# Replacing residues in an antibody against YqfC

The surface this antibody Fv covers on sporulation protein YqfC, from Eubacteriales, consists mostly of strands and a short connecting loop, offering a mix of hydrophobic side chains, polar groups and exposed backbone. All structures and binding effects described here come from computation rather than experiment.

Target sequence: MKKNKTKNILIKSIKKGLTEGIELPNEIVLNIPLITIIGKNKIVIENFKNIVQYSNENIKVNTSCGIFEIVGKSLFLKELNKNKILIKGILKQFEFM

Starting antibody: VH: EVQLQQSGPELVKPGASVKVSCKASGYTFTLFFIYWVKQNHGESLEWIAYINPGYDRTFYNQKFQGKATVTLDKSSSTAFMHLNSLTSEDSAVYYCARISGYSDFWGQGTLVTVSA VL: QAVVTQESALTTSPGETVTLTCRSSTGAVTVAHGVNWVQEKPDHLFSGLIGVMDNRMPGVPARFSGSLTGDKAVLTITGAQTEDEAIYFCALRYGNDVVFGGGTKLTVL

Computed backbone of the complex, before any changes:
């Protein structure tokens, strides 16, 4: 229920912002992870909590929406700061756990 | 409450084998890697292997390939480490640990003593 | 064949700030190395302190912080306390391999 409610709020807020030209609410920017997959080689995660598991084949990131799992080959952290993770490597699958 | 409970101490002769167990409780076993670590007499630490229980994938330190074999039993949430062909150099305390970027939990250690 | 190097021993006093370092023989320590810090107290009592760069683990006092400074990883204890006397290990990841430093024995007098 919590995960479904959070997804529904995010979808509603994005649709409202796109339709009305209004910026996304601060709660979405601050609390909800923004995950960008670029091709098959890069993934950017913003608004994460912490990294749970780190290896060449499996990275798990704790977020307000649950643990986001990345499976691939030769995965590594290219950048890591307070609000942003840049992961490079060969990306194979991803899911919220 | 997360716990890693290891099997008790082992006193064995050179050439024998030993199986160390590590029973995990208090969390979903398949979400986190289990690491095996050797603590030598000089108190230095060496990584032996880790296992990803979610995908049954094991990675070994090359130094321990052929010496150590790591397995698991998902139904009992237990990891195992087999050490074969023991010599006095294998006498050490061996730990299982759930090491992550989120939280760490260490087993209490298993003393293995190889004595003629 | 990476070697991870730490000070063998450091001495500090209660209330002082102490900095422990962790160096890689292969070059600069980066976030890719997934730096972890572990504390060992007497009777082989291991506790994780810092995971993957600067994430302080639950229950770890705020005086402990991790960072990357120059070419090395750093564990800083701001306002050291007598119970901080322990051995501190860093661990670096090199692909699938994990390498521990030799450990720093911290004495608090």
């Amino acid at each position: 229920m919590k995960k479904n409610k959070t997804k529904n709020i995010l979808i509603k807020s994005i649709k409202k912002g796109l339709t009305e030209g209004i910026e996304l609410p601060n709660e979405i920017v601050l609390n909800i992870p923004l995950i960008t997959i670029i091709g098959k080689n890069k993934i950017v995660i913003e608004n994460f909590k912490n990294i749970v598991q780190y290896s060449n084949e499996n990275i798990k990131v704790n977020t307000s929406c649950g643990i986001f799992e990345i499976v691939g080959k030769s995965l590594f952290l290219k950048e890591l700061n307070k609000n942003k993770i840049l992961i490079k490597g060969i990306l194979k699958q991803f899911e919220f756990m | 409450e997360v716990q890693l409970q290891q099997s008790g101490p082992e006193l064995v002769k050179p050439g024998a084998s030993v199986k160390v167990s590590c029973k995990a409780s208090g969390y979903t076993f398949t979400l986190f890697f289990i690491y095996w670590v050797k603590q030598n007499h000089g108190e230095s630490l060496e990584w032996i292997a880790y296992i990803n229980p979610g995908y049954d994938r094991t990675f070994y330190n090359q130094k321990f390939q052929g010496k150590a074999t790591v397995t698991l039993d998902k139904s009992s949430s237990t990891a195992f480490m087999h050490l074969n062909s023991l010599t006095s150099e294998d006498s050490a305390v061996y730990y299982c640990a759930r090491i992550s970027g989120y939280s760490d939990f260490w087993g209490q250690g298993t003393l293995v003593t190889v004595s003629a | 064949q990476a070697v991870v190097t730490q000070e063998s021993a450091l001495t500090t006093s209660p209330g002082e700030t102490v900095t422990l370092t962790c160096r890689s023989s292969t070059g600069a320590v980066t976030v890719a190395h997934g730096v972890n810090w572990v504390q060992e107290k007497p009777d082989h009592l291991f506790s994780g302190l810092i995971g993957v760069m600067d994430n302080r683990m639950p229950g770890v006092p705020a005086r402990f912080s991790g960072s990357l400074t120059g070419d090395k990883a750093v564990l800083t204890i701001t306002g050291a306390q007598t119970e901080d006397e322990a051995i501190y290990f860093c661990a670096l990841r090199y692909g699938n391999d994990v390498v521990f430093g030799g450990g720093t024995k911290l004495t608090v007098l």

Antibody residues are marked HC (heavy chain) or LC (light chain), while unmarked residues belong to the target. Numbering is sequential along each chain. Each trial alters the running best and is compared with it.

## Trial 1: LC V31Y and R93V

Changing V to Y at LC position 31 and R to V at LC position 93 ranks far lower. LC V31 rests against L77, E79 and L80, while LC R93 lies along Y54 and S55 and hydrogen-bonds to the Y54 backbone. The variant has no reliable pose, perhaps because tyrosine crowds its site or valine cannot match arginine's reach.

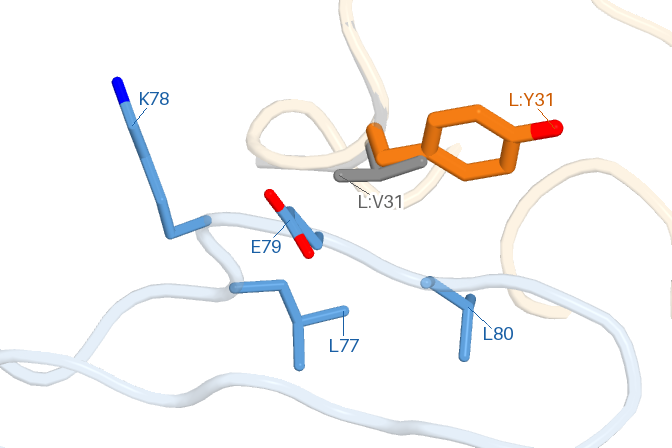
LC V31Y overlaid on the earlier pose near L77, E79 and L80, with the old side chain gray, the new one orange and target residues blue. Here and below, any dashes link polar atoms that lie close in one sampled model; only those that persist from model to model count as bonds in the text.

## Trial 2: HC F59L and LC V52P

With F to L at HC position 59 and V to P at LC position 52, the design ranks far lower. HC F59 leans on E57, and LC V52 on I51 and Y54. The new placement is uncertain; losing the flat ring or constraining CDR-L2 with proline could be responsible.

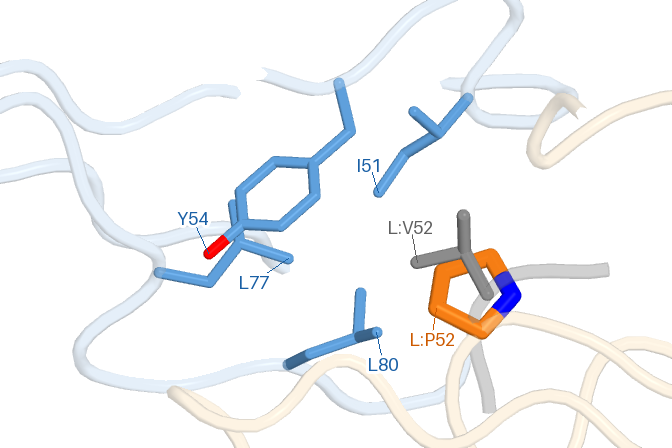
LC V52P with I51, Y54, L77 and L80.

## Trial 3: HC Y35R and Y102D

Y to R at HC position 35, paired with Y to D at HC position 102, ranks far lower. HC Y35 only grazes Q53 and Y54, but HC Y102 covers N50 and V52 and bonds backbone to backbone with I51. No dependable pose emerges, and either new charge may be costly to bury.

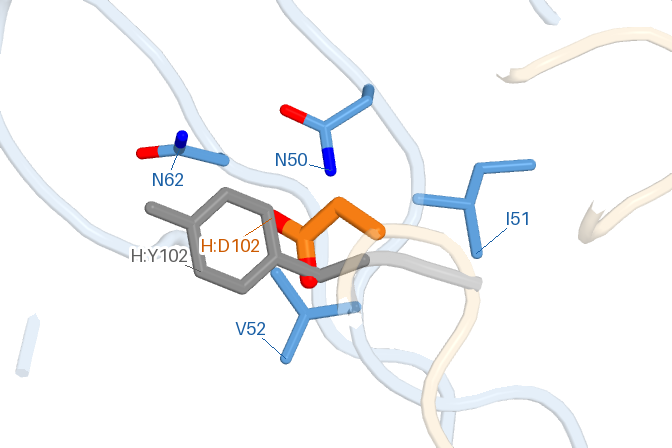
HC Y102D overlaid on the earlier pose near N50, I51 and V52.

## Trial 4: HC Y55H

Y to H at HC position 55 ranks about the same and is not kept. Histidine preserves tyrosine's hydrogen bond to E69, though it loses the packing there, and LC N55 slips off N50. The polar link may matter more than ring size.

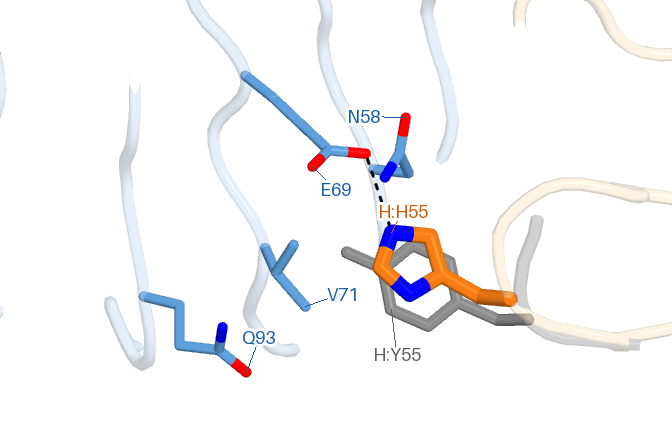
HC Y55H with N58, E69 and V71.

## Trial 5: HC S100T

S to T at HC position 100, in CDR-H3, ranks far lower. The serine hydrogen-bonds to the V52 backbone. Threonine also has a hydroxyl, yet cannot be placed reliably, so the contacts leave this drop unexplained.

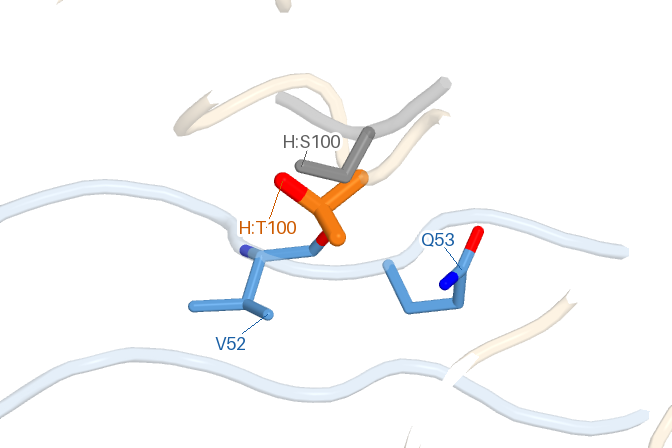
HC S100T overlaid on the earlier pose near V52 and Q53.

## Trial 6: HC S100G

The design ranks far lower with S to G at HC position 100. Glycine has no side chain to bond with V52 or to offer another contact. It may also loosen the loop, and the pose is uncertain.

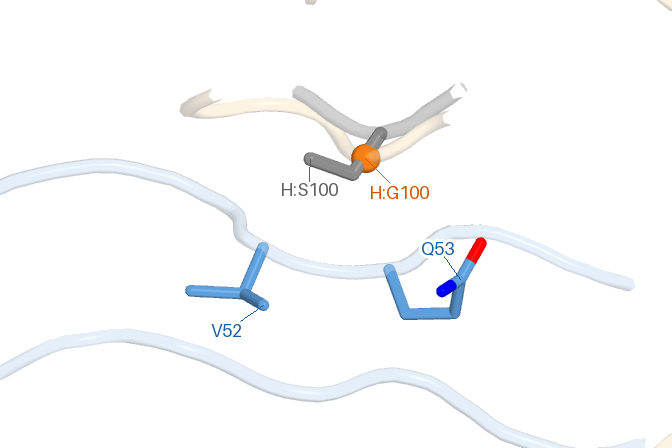
HC S100G overlaid on the earlier pose near V52 and Q53.

## Trial 7: HC Y55L and S100Y

Combining Y to L at HC position 55 with S to Y at HC position 100 ranks lower. Leucine cannot hydrogen-bond to E69, and tyrosine displaces the small hydroxyl that meets V52. Without a trustworthy pose, their effects cannot be separated.

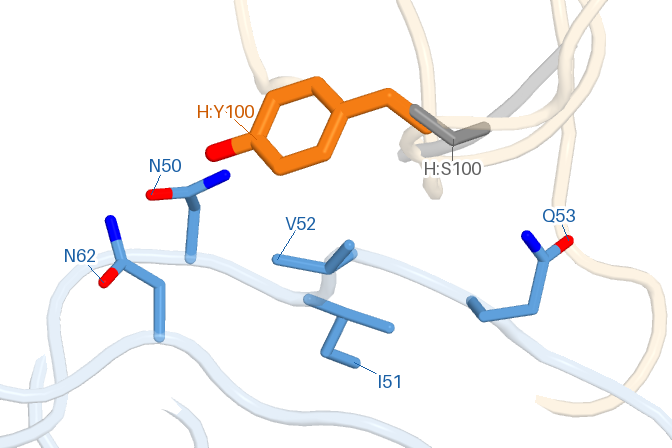
HC S100Y overlaid on the earlier pose near I51, V52 and Q53.

## Trial 8: HC Y50Q and F59M

Y to Q at HC position 50 and F to M at HC position 59 together rank far lower. Flexible side chains replace CDR-H2 rings that brush S55 and rest on E57, leaving no convincing pose. As in trial 2, HC F59 may be missed, but neither trial isolates it.

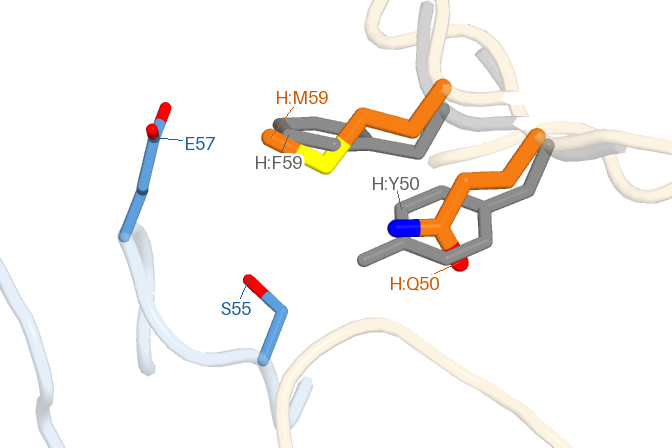
HC F59M and Y50Q overlaid on the earlier pose near S55 and E57.

## Trial 9: HC N52D

N to D at HC position 52 ranks higher and becomes the running best. Asparagine only skims N58, and aspartate makes no consistent target contact, so contacts do not explain the gain. The replacement keeps nearly the same shape while adding a negative charge.

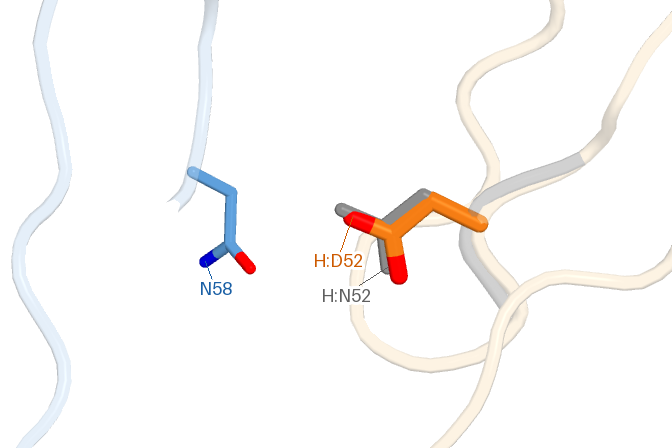
HC N52D with N58.

## Trial 10: HC Y35W and G101Q

The pair Y to W at HC position 35 and G to Q at HC position 101 ranks far lower. HC Y35 lightly touches Q53 and Y54, as HC G101 does I51 and V52. Both replacements add bulk, so crowding is plausible, though the pose is too uncertain to confirm it.

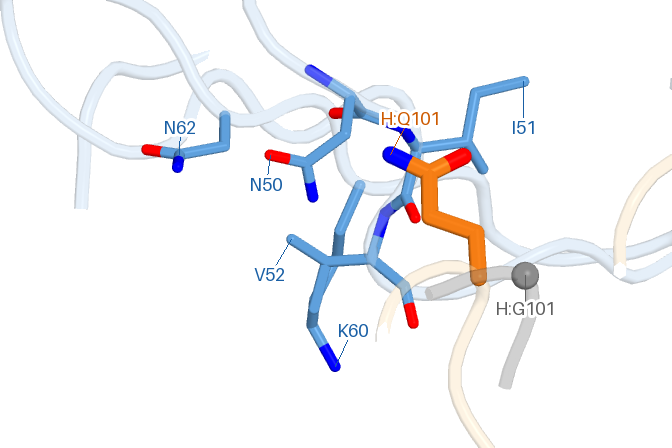
HC G101Q overlaid on the earlier pose near N50, I51 and V52.

## Trial 11: HC Y55I and I99F

With Y to I at HC position 55 and I to F at HC position 99, the variant ranks far lower. HC Y55 contacts E69 and V71, and isoleucine cannot keep its hydrogen bond. Phenylalanine enlarges a residue that just reaches Q53. Either could account for the unsettled pose.

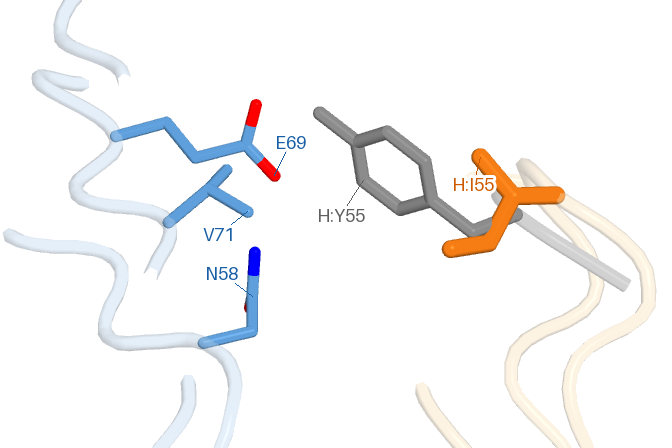
HC Y55I overlaid on the earlier pose near N58, E69 and V71.

## Trial 12: HC I99L

I to L at HC position 99 ranks about level and is set aside. These equally sized hydrophobic residues both scarcely meet Q53. A backbone hydrogen bond appears between LC A32 and L77 without a clear benefit.

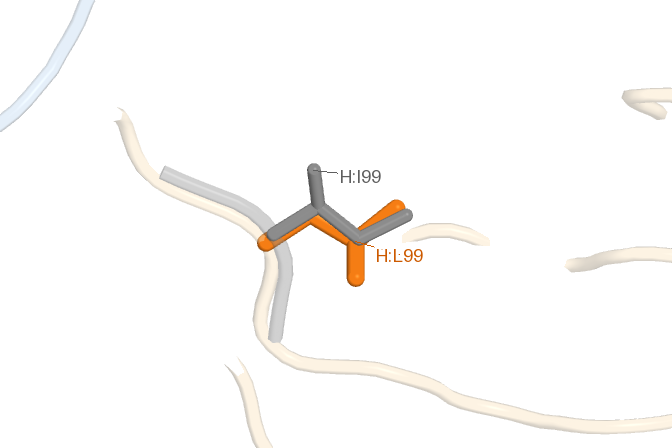
HC I99L, with no target residue close enough to draw.

## Trial 13: LC R93I

R to I at LC position 93 ranks lower. Isoleucine still touches Y54 but loses the bond to its backbone and the contact with S55. HC Y35 gains a hydrogen bond to Q53, which apparently does not make up for arginine's long reach.

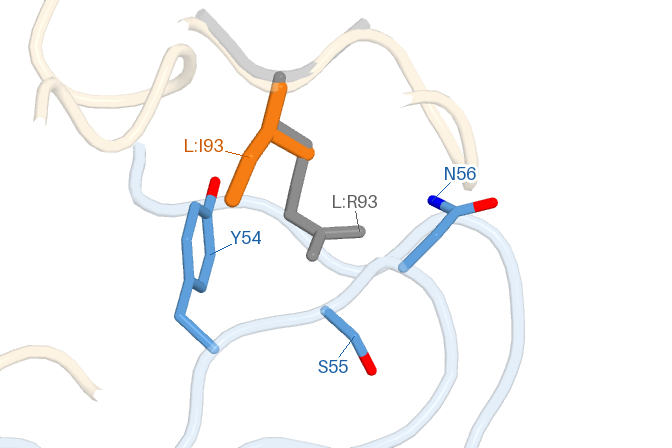
LC R93I with Y54, S55 and N56.

## Trial 14: LC N96K

The design ranks far lower after N to K at LC position 96. Asparagine sits at the fringe of N56 and E57. Lysine might seem suited to the acidic E57, but no reliable pose results, and the old contacts do not say why.

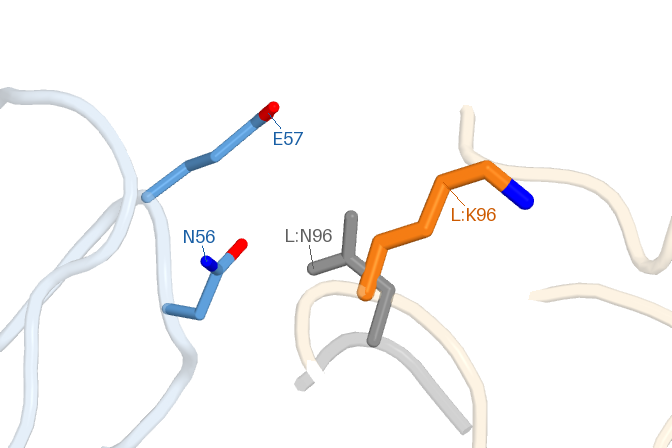
LC N96K with N56 and E57.

## Trial 15: HC F33H and S100W

F to H at HC position 33 with S to W at HC position 100 ranks higher, and both enter the running best. Histidine still lies against Q53 but gives up phenylalanine's S55 contact and backbone bond to Q53. Tryptophan trades serine's bond to V52 for a backbone-to-backbone bond with Y54.

Backbone bonds also form from HC Y102 to V52 and from LC A32 to L77. HC D52 bonds to N58, while LC R93 loses its bond to Y54. The loops may now fit the strand better, though neither replacement can be credited alone.

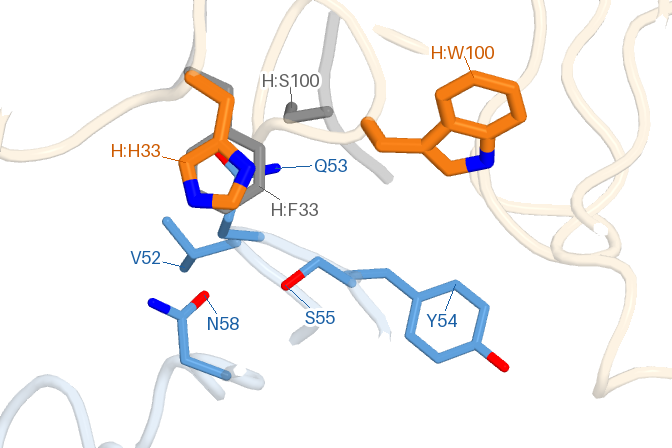
HC F33H and S100W with V52, Q53, Y54 and S55.

## Trial 16: HC Y55H and LC N55Q

Y to H at HC position 55 plus N to Q at LC position 55 ranks higher, and the pair is carried forward. Histidine keeps the E69 hydrogen bond while its packing shifts to V71. Where asparagine has no stable contact, the longer glutamine touches I51 and bonds to its backbone. The HC I99 backbone gains a bond to Q53, and HC D52 loses its bond to N58.

Histidine alone is neutral in trial 4, which points toward glutamine, but that comparison uses an earlier design.

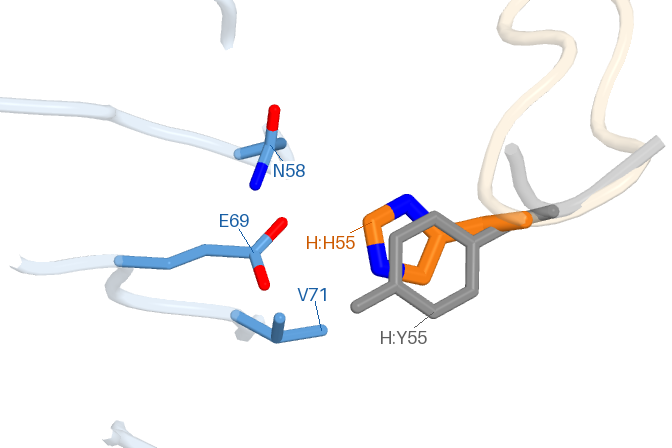
HC Y55H with N58, E69 and V71.

## Trial 17: HC R57Y and G101A

R to Y at HC position 57 and G to A at HC position 101 leave the ranking about unchanged and are not kept. Tyrosine settles against E57, which arginine by now only brushes, and HC H55 gains contact with N58. Alanine, like glycine, skims I51, V52 and Q53. Extra contact need not mean a better design.

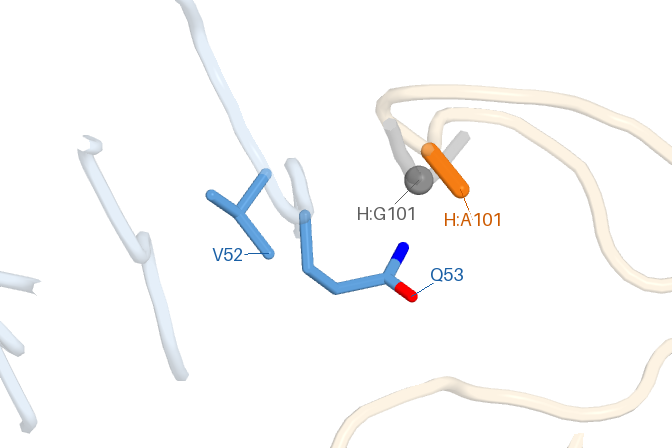
HC G101A with V52 and Q53.

## Trial 18: LC V31I and A32P

V to I at LC position 31 with A to P at LC position 32 ranks lower. Isoleucine keeps L77, K78 and E79 but loses L80. Proline retains the Y54 and F76 contacts but loses the backbone bond to L77, plausibly because it has no amide hydrogen to donate.

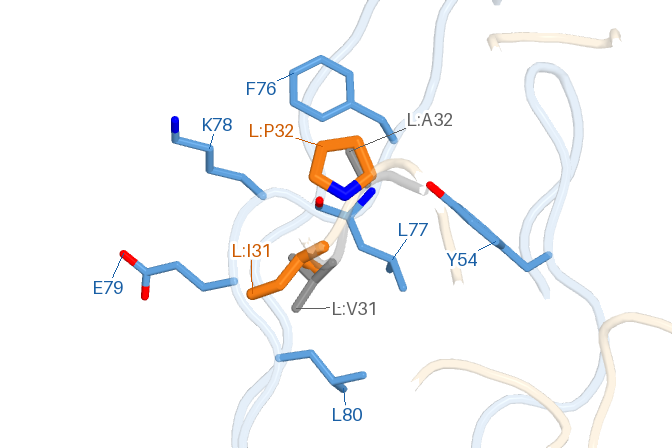
LC V31I and A32P with Y54, F76, L77 and L80.

## The final design

The best design comes from trial 16. It ranks far higher than the start, has a confidently predicted interface, and carries HC F33H, N52D, Y55H and S100W with LC N55Q.

Final antibody: VH: EVQLQQSGPELVKPGASVKVSCKASGYTFTLFHIYWVKQNHGESLEWIAYIDPGHDRTFYNQKFQGKATVTLDKSSSTAFMHLNSLTSEDSAVYYCARIWGYSDFWGQGTLVTVSA VL: QAVVTQESALTTSPGETVTLTCRSSTGAVTVAHGVNWVQEKPDHLFSGLIGVMDQRMPGVPARFSGSLTGDKAVLTITGAQTEDEAIYFCALRYGNDVVFGGGTKLTVL

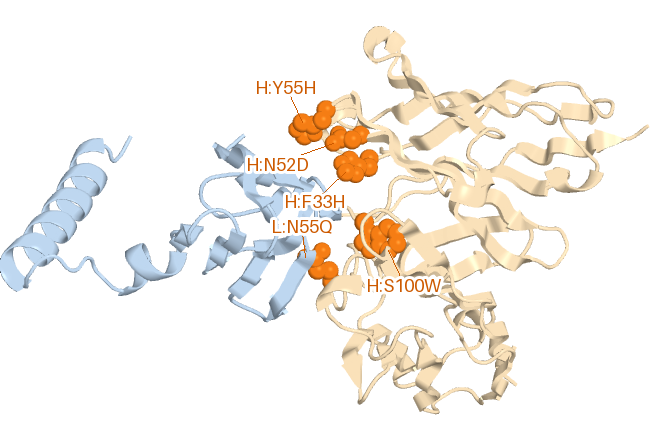
The final complex, with the target pale blue, the antibody pale orange and side chains that differ from the start as orange spheres.

## What this target wants

The predictions favor a binder that hydrogen-bonds to the strand from I51 to Y54, largely backbone to backbone. HC I99, W100 and Y102 do this, supported by HC H33 and LC Q55, with the rings of HC W100 and Y102 covering Y54 and N50. HC L31 and F32 add hydrophobic contact with M97 and V52.

Around that strand, the favored residues are a hydrogen-bonding ring at HC position 55 for E69, aspartate at HC position 52 and a long arginine at LC position 93 for Y54 and S55. Compact hydrophobic residues at LC positions 31, 32 and 52 meet I51, Y54 and the stretch from F76 to L80.

The predictions disfavor threonine or glycine at HC position 100, isoleucine at LC position 93 and lysine at LC position 96. More tentatively, since the evidence comes from paired replacements, they argue against proline at LC positions 32 and 52, aliphatic residues at HC position 55, and removing the rings of HC F59 or Y102.